The target is a bacterial (2Fe-2S)-binding protein.

Target sequence: MTFQRACSLAEVPTDEALGVNIGAYGVAVARDGDEVFAIQDLCSHAAVALSEGEVADCTVECWLHGSRFDLRTGKPTGLPATEPVATFPVEVRDTPDGPDVYVDTTTTLNGVTPS

Starting antibody Fv, with heavy (HC) and light (LC) chains each numbered sequentially: VH: EVQLVQSGPELKKPGASVKVSCKASGYTPIFYPMNWVRQAPGQGLEWMGWILIHNGEPTYADDFKGRFVFSLDTSVSTAYLQISSLKAEDTAVYYCERLAKESNWGQGTLVTVSS VL: DIQVTQSPSSLSASVGDRVTITCITSTDIINMLNWYQQKPGKVPKLLISGASRLRPGVPSRFSGSGSGTDFTLTISSLQPEDVATYYCLQTYETPQTFGQGTKVEIK

Co-folded model of the target and the binder:
């Protein structure tokens, strides 16, 4: 388990995700209310970044084809996507400058191999 | 805003090699494939393949397996296309393209191969 | 590999005409087809993704439709600045495949 700092919590939008690099992986950091999520940024069904898509109702949309992915499970909610994306452990840590988001890309919550 | 700036036109003889660069400037989103697209004079667009930014893994269309090599230098935010053993039929404009919400194409690099 | 057949190869129409361009794929690709515009001397531009999703900044006279194997790009009222070659691209699997292109001209 190796958590690395992804971003400040303040940087995370409410209506789209924030794309960051963590080690060898692109990560989409998103929030729904008080919960913060980190998923694989590369869409499983199209080679585009999920962080460029809309976040709503605890899902993120692939802007290219309109598939949505559940932020908790990484599962697509409908076609054309059929394969899930990796989900990563997240911690929100307080700092003197405000809360920061930490992500562990060495493990997944859903067992999907990140790409 | 991300801009893709390609290296200038090349005039080569058959049997030579060429290396086309595609430099991303501005804020670089975390994961997208860099696509390479060929357009021979007066002809249509031809998908050559892509390279994944996060791991440098290339995928080539069948006609481009062999003499065509995609690579990255992430320290300078640059993707490369190298073509070895140039043939007259390699004469074309070569584009790099980042498939993103704000779609980005390089300006194209004309490679002319003539004896 | 998925084959993509685009038709017509060229067309000539008057300003204000409705123009349609079709792409037919050899395999069901759901909605995984993009449309590109390349004006003379310019780089290609993505107009439509996912068969029907109009990209930001693209005029509303452009629309896309279809699913499965049959796809259509429509220009509801052709304008002089729409003179270009149009390409579809299947993104369902690698290698991705462009259609042959449709050259659109004004009469």
């Amino acid at each position: 388990m190796t958590f690395q700092r992804a971003c400040s919590l303040a940087e995370v939008p409410t209506d789209e995700a924030l794309g960051v690099n963590i080690g060898a992986y692109g990560v989409a950091v998103a929030r729904d209310g008080d919960e913060v999520f980190a998923i694989q940024d590369l869409c499983s069904h199209a080679a585009v970044a999920l962080s460029e898509g809309e976040v709503a109702d605890c899902t993120v949309e692939c802007w290219l084809h309109g598939s949505r992915f559940d932020l908790r499970t990484g599962k697509p909610t409908g076609l054309p996507a059929t394969e899930p994306v990796a989900t990563f452990p997240v911690e929100v840590r307080d700092t003197p400058d405000g809360p920061d988001v930490y992500v562990d890309t060495t493990t997944t919550l859903n067992g999907v191999t990140p790409s | 805003e991300v801009q893709l700036v390609q290296s200038g036109p090349e005039l080569k003889k058959p049997g030579a090699s060429v290396k086309v660069s595609c430099k991303a400037s501005g804020y670089t989103p975390i994961f997208y494939p860099m696509n390479w697209v060929r357009q021979a004079p007066g002809q249509g667009l031809e998908w050559m393949g892509w390279i994944l930014i996060h791991n440098g893994e290339p995928t080539y269309a069948d006609d481009f397996k062999g003499r065509f090599v995609f690579s990255l230098d992430t320290s300078v935010s640059t993707a490369y296309l190298q073509i070895s053993s140039l043939k007259a039929e390699d004469t074309a404009v070569y584009y790099c393209e980042r498939l993103a919400k704000e779609s980005n194409w390089g300006q194209g690099t004309l490679v002319t191969v003539s004896s | 590999d998925i084959q993509v057949t685009q038709s017509p190869s060229s067309l000539s129409a008057s300003v204000g005409d409705r123009v349609t361009i079709t792409c037919i794929t050899s395999t069901d690709i759901i909605n995984m087809l993009n449309w590109y515009q390349q004006k003379p001397g310019k780089v290609p531009k993505l107009l439509i993704s996912g068969a029907s999703r109009l990209r930001p900044g693209v005029p509303s006279r452009f629309s896309g439709s279809g699913s499965g194997t049959d796809f259509t790009l429509t220009i509801s009222s052709l304008q002089p600045e729409d003179v270009a070659t149009y390409y579809c691209l299947q993104t369902y699997e690698t290698p991705q495949t462009f259609g042959q292109g449709t050259k659109v001209e004004i009469k």

All structures here are computer models, and the binding outcomes drawn from them are predictions, not measurements.

## Step 1: HC F31M and LC R53E

What happens if CDR-H1 takes F31M while CDR-L2 takes R53E?

Prediction: Binding is greatly reduced, and the starting design remains the incumbent, the best so far. HC Phe31 lay against target Tyr25, Gly26 and Asp41. LC Arg53 formed a salt bridge with target Glu61 and a hydrogen bond to the Trp63 backbone. The variant cannot be placed reliably. Setting one carboxylate opposite another is a plausible cause, but neither mutation is tested alone.

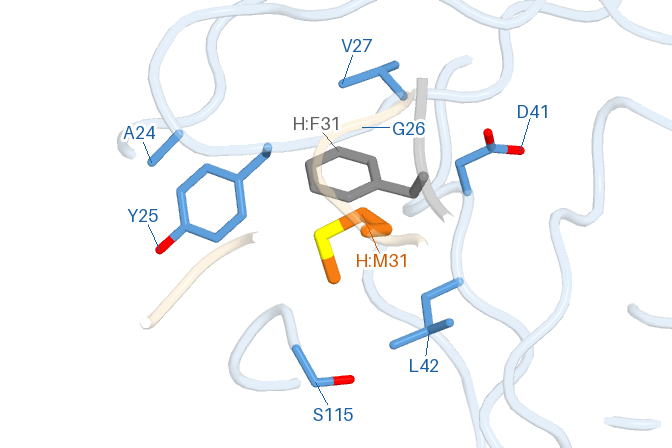
HC F31M near target Tyr25, Gly26 and Asp41, with the old side chain gray, the new one orange and target residues blue. Throughout, dashed lines are the polar contacts of just the one model drawn; the description keeps to bonds found in a majority of the models.

## Step 2: LC N34R

Is there room for the longer side chain of N34R in CDR-L1?

Prediction: The variant is expected to be a much weaker binder and is dropped. LC Asn34 only grazed target Leu64, and with arginine the model finds no dependable arrangement. A long, charged side chain probably fits poorly beside this hydrophobic residue.

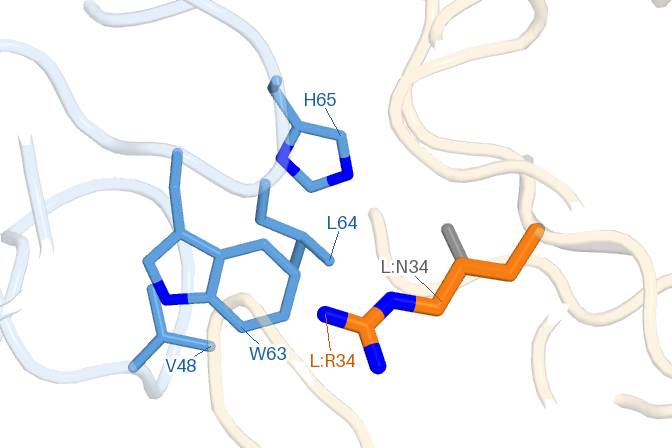
LC N34R overlaid on the incumbent's pose, with target Val48, Trp63, Leu64 and His65.

## Step 3: LC R55V

Can a small hydrophobic residue serve in CDR-L2, through R55V?

Prediction: Binding is reduced, so arginine stays. LC Arg55 rested on target Trp63, whereas the valine variant's placement is uncertain. Arginine has the length and the flat, charged tip to lie along an indole ring, and valine may simply fall short.

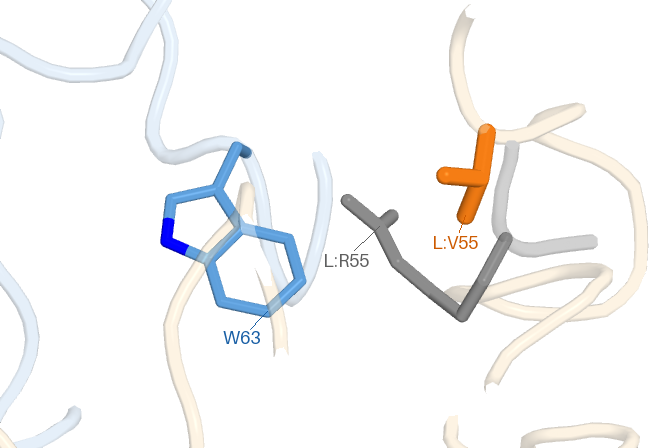
LC R55V beside target Trp63.

## Step 4: HC I30Q

What does the polar mutation I30Q do in CDR-H1?

Prediction: Binding is essentially unchanged, and the incumbent stands. HC Ile30 covered target strand residues Gly19, Val20, Asn21 and Gly26, of which glutamine keeps only Gly19. Meanwhile HC Tyr32 gains contact with target Glu52, which may offset the loss.

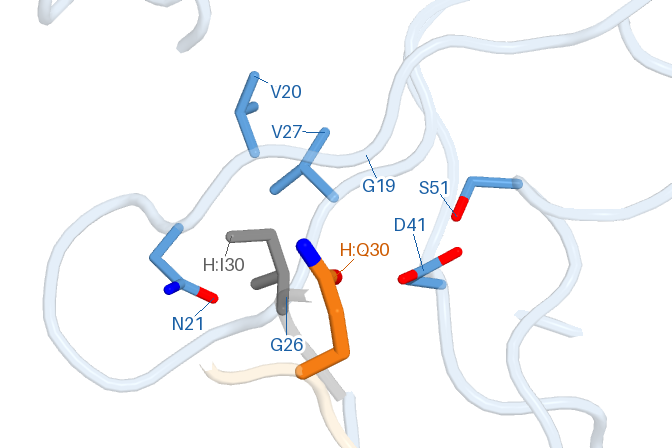
HC I30Q with target Gly19, Val20, Asn21 and Gly26.

## Step 5: LC T91N

Does it matter if T91N swaps a hydroxyl for an amide in CDR-L3?

Prediction: Binding stays about level, and the mutation is not kept. LC Thr91 hydrogen-bonded to target His65, while asparagine merely brushes Leu64. That particular bond therefore seems dispensable in the starting design.

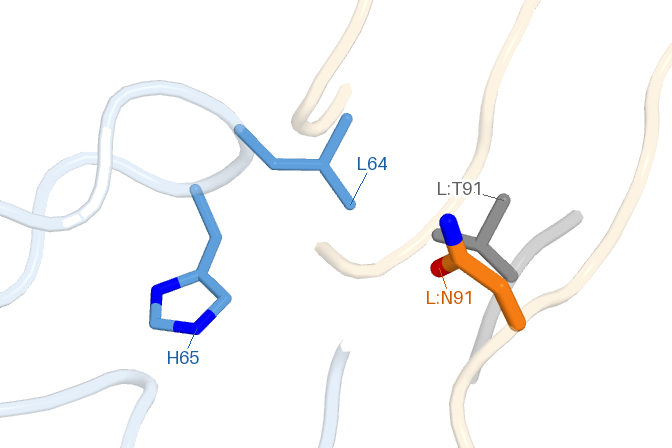
LC T91N near target Leu64 and His65.

## Step 6: HC W50Y and H54A

How does CDR-H2 respond to two smaller side chains, W50Y and H54A?

Prediction: Binding changes little, so neither is retained. HC Tyr50 sits against target Ala47, which tryptophan only skimmed. HC Ala54 gives up histidine's contact with target Ser115 and just reaches Ala24, while HC Leu52 picks up target Leu42. These gains and losses may cancel.

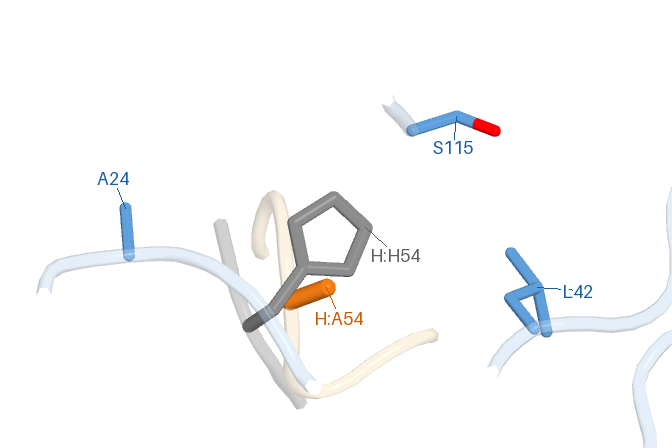
HC H54A with target Ala24, Leu42 and Ser115.

## Step 7: HC E102N and LC T91D

What if E102N removes an acid from CDR-H3 while T91D adds one to CDR-L3?

Prediction: Binding is improved, and both mutations enter the new incumbent. LC Asp91 keeps threonine's hydrogen bond to target His65 and also packs against that residue. A carboxylate is a good partner for a histidine NH, which could explain the gain. HC position 102 has no lasting target contact before or after, but its loss of charge may contribute, so the credit stays with the pair.

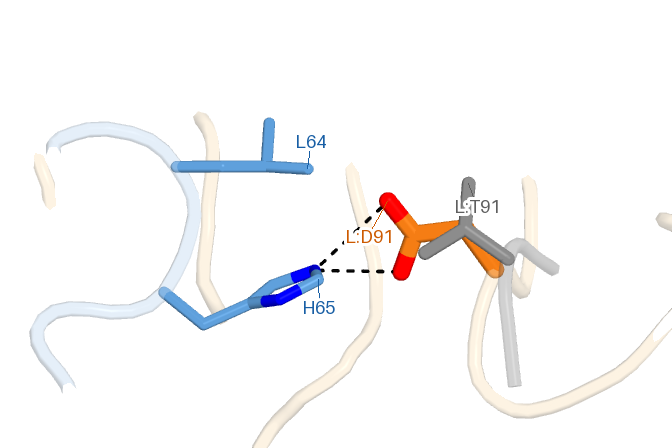
LC T91D beside target Leu64 and His65.

## Step 8: HC P29G

What follows when P29G makes CDR-H1 more flexible?

Prediction: The variant is expected to be a stronger binder and becomes the incumbent. HC Pro29 touched Glu52, in a target helix, and glycine makes no persistent contact. The lost contact does not explain an improvement. Perhaps removing proline's ring lets the loop settle more comfortably.

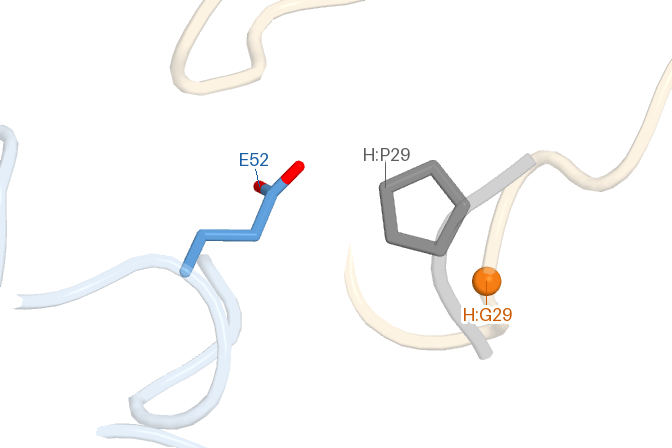
HC P29G near target Glu52.

## Step 9: HC F31I

How does F31I, an aromatic ring traded for a branched chain, fare in CDR-H1?

Prediction: Binding is greatly improved, making this the new incumbent. HC Phe31 had come to lie against target Gly26, Asp41, Leu42 and Ala49, with a backbone hydrogen bond to Ala49. Isoleucine keeps the packing on Asp41, Leu42 and Ala49 and adds Val48. It loses Gly26 and the hydrogen bond, and HC Leu99 leaves target Leu64. The likely lesson is that a compact aliphatic shape fits these target loops well enough to outweigh those losses.

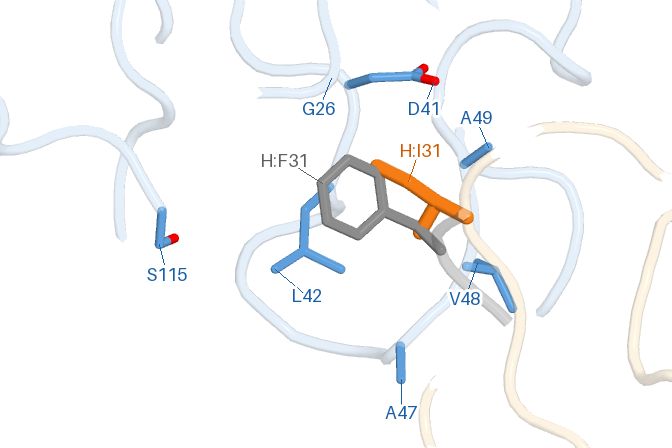
HC F31I among target Gly26, Asp41, Leu42, Val48 and Ala49.

## Step 10: LC M32N and R55S

Can the light chain accept small polar residues, M32N in CDR-L1 and R55S in CDR-L2?

Prediction: Binding falls sharply, and both are discarded. LC Met32 packed against target His45, His65 and Pro80. Asparagine hydrogen-bonds to both histidines but loses Pro80. LC Ser55 gives up arginine's packing on target Trp63 and the hydrogen bond to its backbone. Step 3 suggests that losing this arginine is part of the cost, while the share due to M32N is unknown.

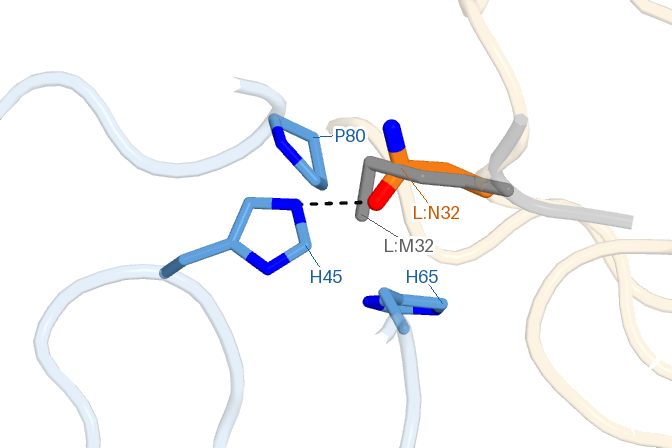
LC M32N with target His45, His65 and Pro80.

## Step 11: LC S52D

Does a negative charge from S52D in CDR-L2 make a difference?

Prediction: Binding is effectively unchanged, and serine stays. Neither side chain makes steady contact with the target, so the charge probably has little to act on.

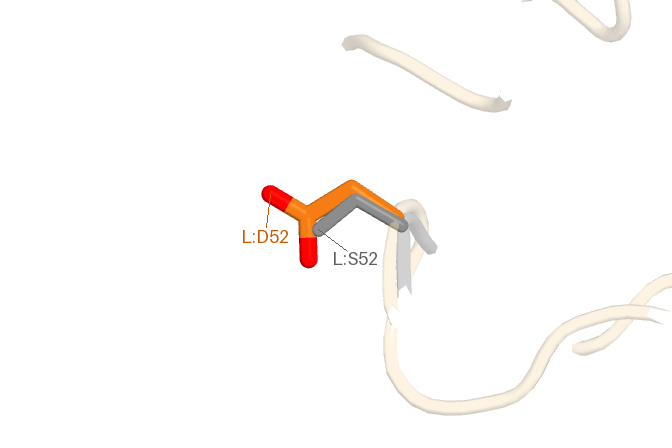
LC S52D, with no target residue close enough to draw.

## Step 12: HC P33Q and LC I30P

What if CDR-H1 loses a proline through P33Q and CDR-L1 gains one through I30P?

Prediction: Binding is about the same, and the incumbent holds. HC Gln33 replaces proline's packing on target Ala47 with a hydrogen bond to its backbone. LC Pro30 loses isoleucine's contact with target Pro80. HC Ile31 comes away from target Asp41, Leu42 and Val48, but HC Tyr32 takes over Asp41 and Leu42, hydrogen-bonding to the aspartate. One residue may be compensating for its neighbor.

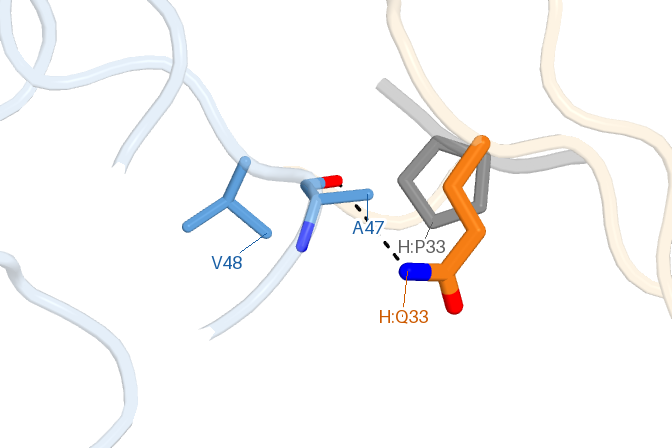
HC P33Q beside target Ala47 and Val48.

## Step 13: HC I30L

Are two isomers interchangeable in CDR-H1, as in I30L?

Prediction: A much weaker binder is expected, so isoleucine stays. HC Ile30 lay on target Val20 and Asn21, whereas leucine meets Gly19. HC Ile31 loses target Asp41, Leu42 and Val48. The HC Gly29 backbone gains a hydrogen bond to target Asn21, and HC Tyr32 reaches Ala49, but unlike in step 12 it does not take over the vacated patch. Glutamine was tolerated here before positions 29 and 31 changed, so the need for isoleucine may be particular to the remodeled loop.

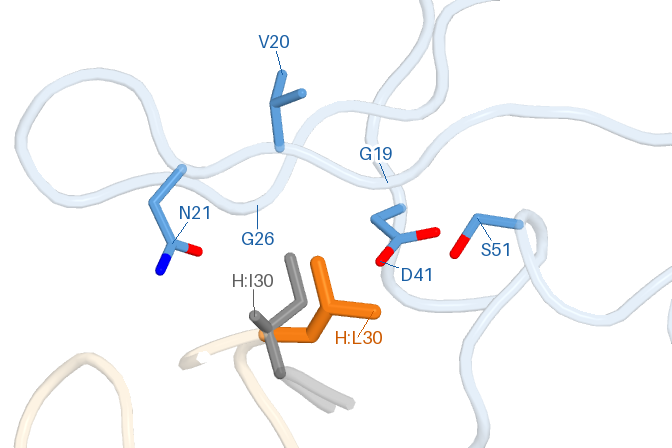
HC I30L with target Gly19, Val20 and Asn21.

## Step 14: HC I31Y

What happens when I31Y returns an aromatic ring to CDR-H1?

Prediction: Binding is reduced, and the mutation is set aside. HC Tyr31 packs much as phenylalanine did, on target Gly26, Asp41, Leu42 and Ala49, and hydrogen-bonds to the backbones of Gly26 and Ala49. However, it misses Val48, which isoleucine reached, and HC Ile30 loses target Asn21. As in step 9, shape appears to matter more here than extra hydrogen bonds.

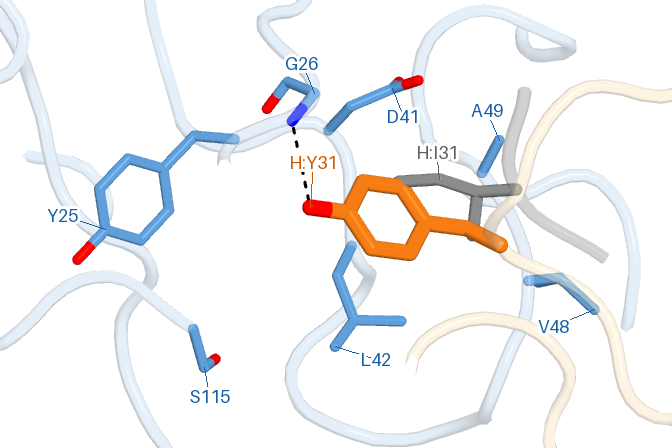
HC I31Y among target Gly26, Asp41, Leu42, Val48 and Ala49.

## Step 15: LC I30V

Does trimming one carbon from CDR-L1, through I30V, matter?

Prediction: Binding barely moves, and the incumbent is kept. LC Ile30 leaned on target Pro80, which valine only just reaches. Together with step 12, this suggests that the contact contributes little.

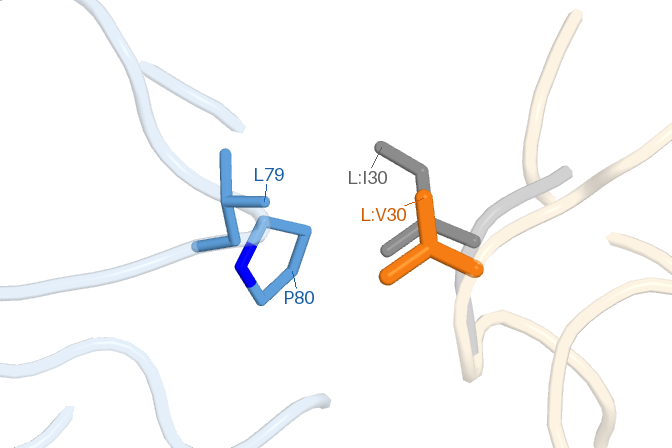
LC I30V near target Leu79 and Pro80.

## Step 16: HC E57K and LC S52D

What comes of a charge reversal in CDR-H2, E57K, combined with S52D in CDR-L2?

Prediction: Binding is again about unchanged, and neither is carried forward. Neither position engages the target consistently, before or after. Since S52D alone was neutral in step 11, E57K probably does little too.

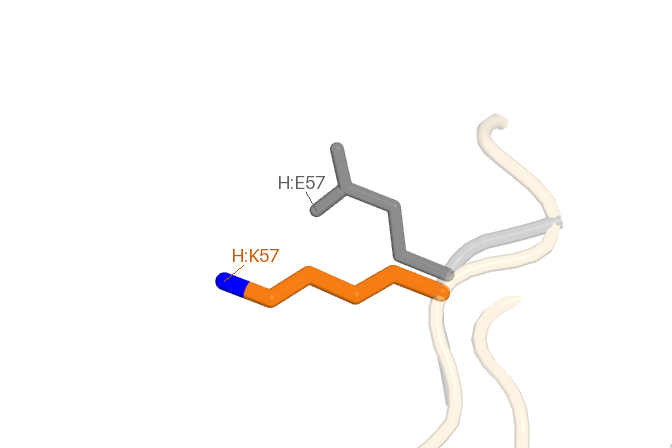
HC E57K, with no target residue near enough to show.

## Step 17: LC D91P

How does CDR-L3 take the rigid ring of D91P?

Prediction: Binding is greatly reduced, so aspartate stays. Proline loses both the hydrogen bond and the packing that LC Asp91 made with target His65. Farther away, HC Ile30 loses target Asn21, and HC Ile31 loses Asp41 and Val48. Asparagine also lacked the His65 bond in step 5, at no evident cost in that earlier design, so proline may additionally distort the loop and shift the whole Fv.

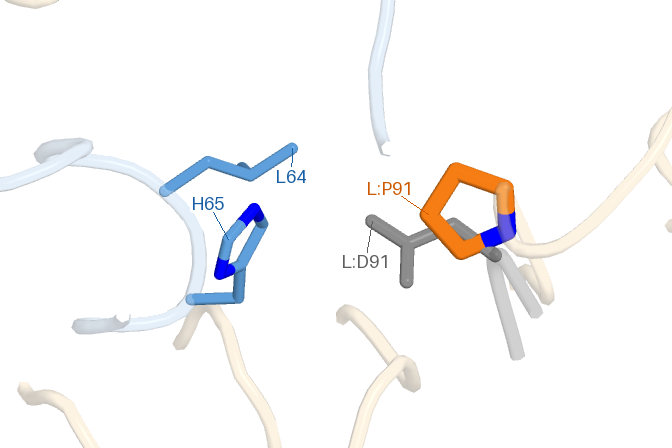
LC D91P beside target Leu64 and His65.

## What the target favors

The best design is the incumbent from step 9, carrying HC P29G, F31I and E102N with LC T91D. It is expected to be a much stronger binder than the start, and its interface is modeled with confidence.

Final sequence: VH: EVQLVQSGPELKKPGASVKVSCKASGYTGIIYPMNWVRQAPGQGLEWMGWILIHNGEPTYADDFKGRFVFSLDTSVSTAYLQISSLKAEDTAVYYCERLAKNSNWGQGTLVTVSS VL: DIQVTQSPSSLSASVGDRVTITCITSTDIINMLNWYQQKPGKVPKLLISGASRLRPGVPSRFSGSGSGTDFTLTISSLQPEDVATYYCLQDYETPQTFGQGTKVEIK

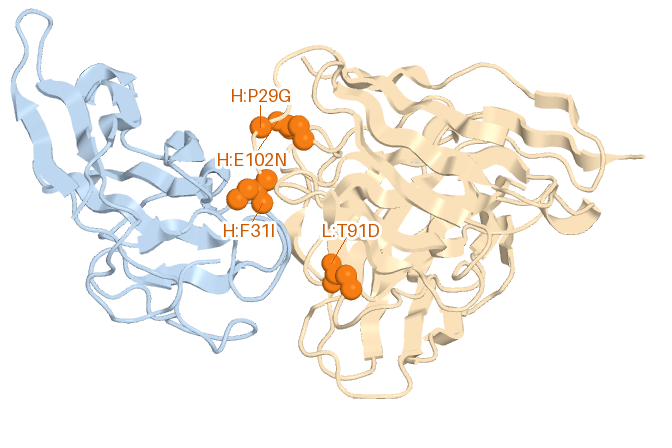
The final complex, with the target pale blue, the binder pale orange and side chains that differ from the start as orange spheres.

On the heavy chain, the predictions favor a compact, branched hydrophobic residue at position 31, where isoleucine meets target Asp41, Leu42, Val48 and Ala49. They pair it with HC Ile30 on target Val20 and Asn21, and with flexible HC Gly29. HC Leu99 and Lys101 both cover target Trp63, with Lys101 also holding Glu52, though neither was varied.

On the light chain, the modeled interface centers on the target stretch from Glu61 to Gly66. The predictions favor the long LC Arg55 against Trp63 and an acid at LC 91 facing His65, the latter gained together with HC E102N. They also support keeping LC Arg53 opposite Glu61 and LC Met32 against His45, His65 and Pro80, although these were changed only in pairs. LC Ser49 and Gly50, both untested, hydrogen-bond to the target Leu64 backbone.

The predictions argue against aromatic rings at HC 31, leucine at HC 30, arginine at LC 34, short side chains at LC 55 and proline at LC 91. Trimming LC 30 or changing charge at LC 52 and HC 57 makes little predicted difference. Across these steps, close fit tends to be favored over added hydrogen bonds.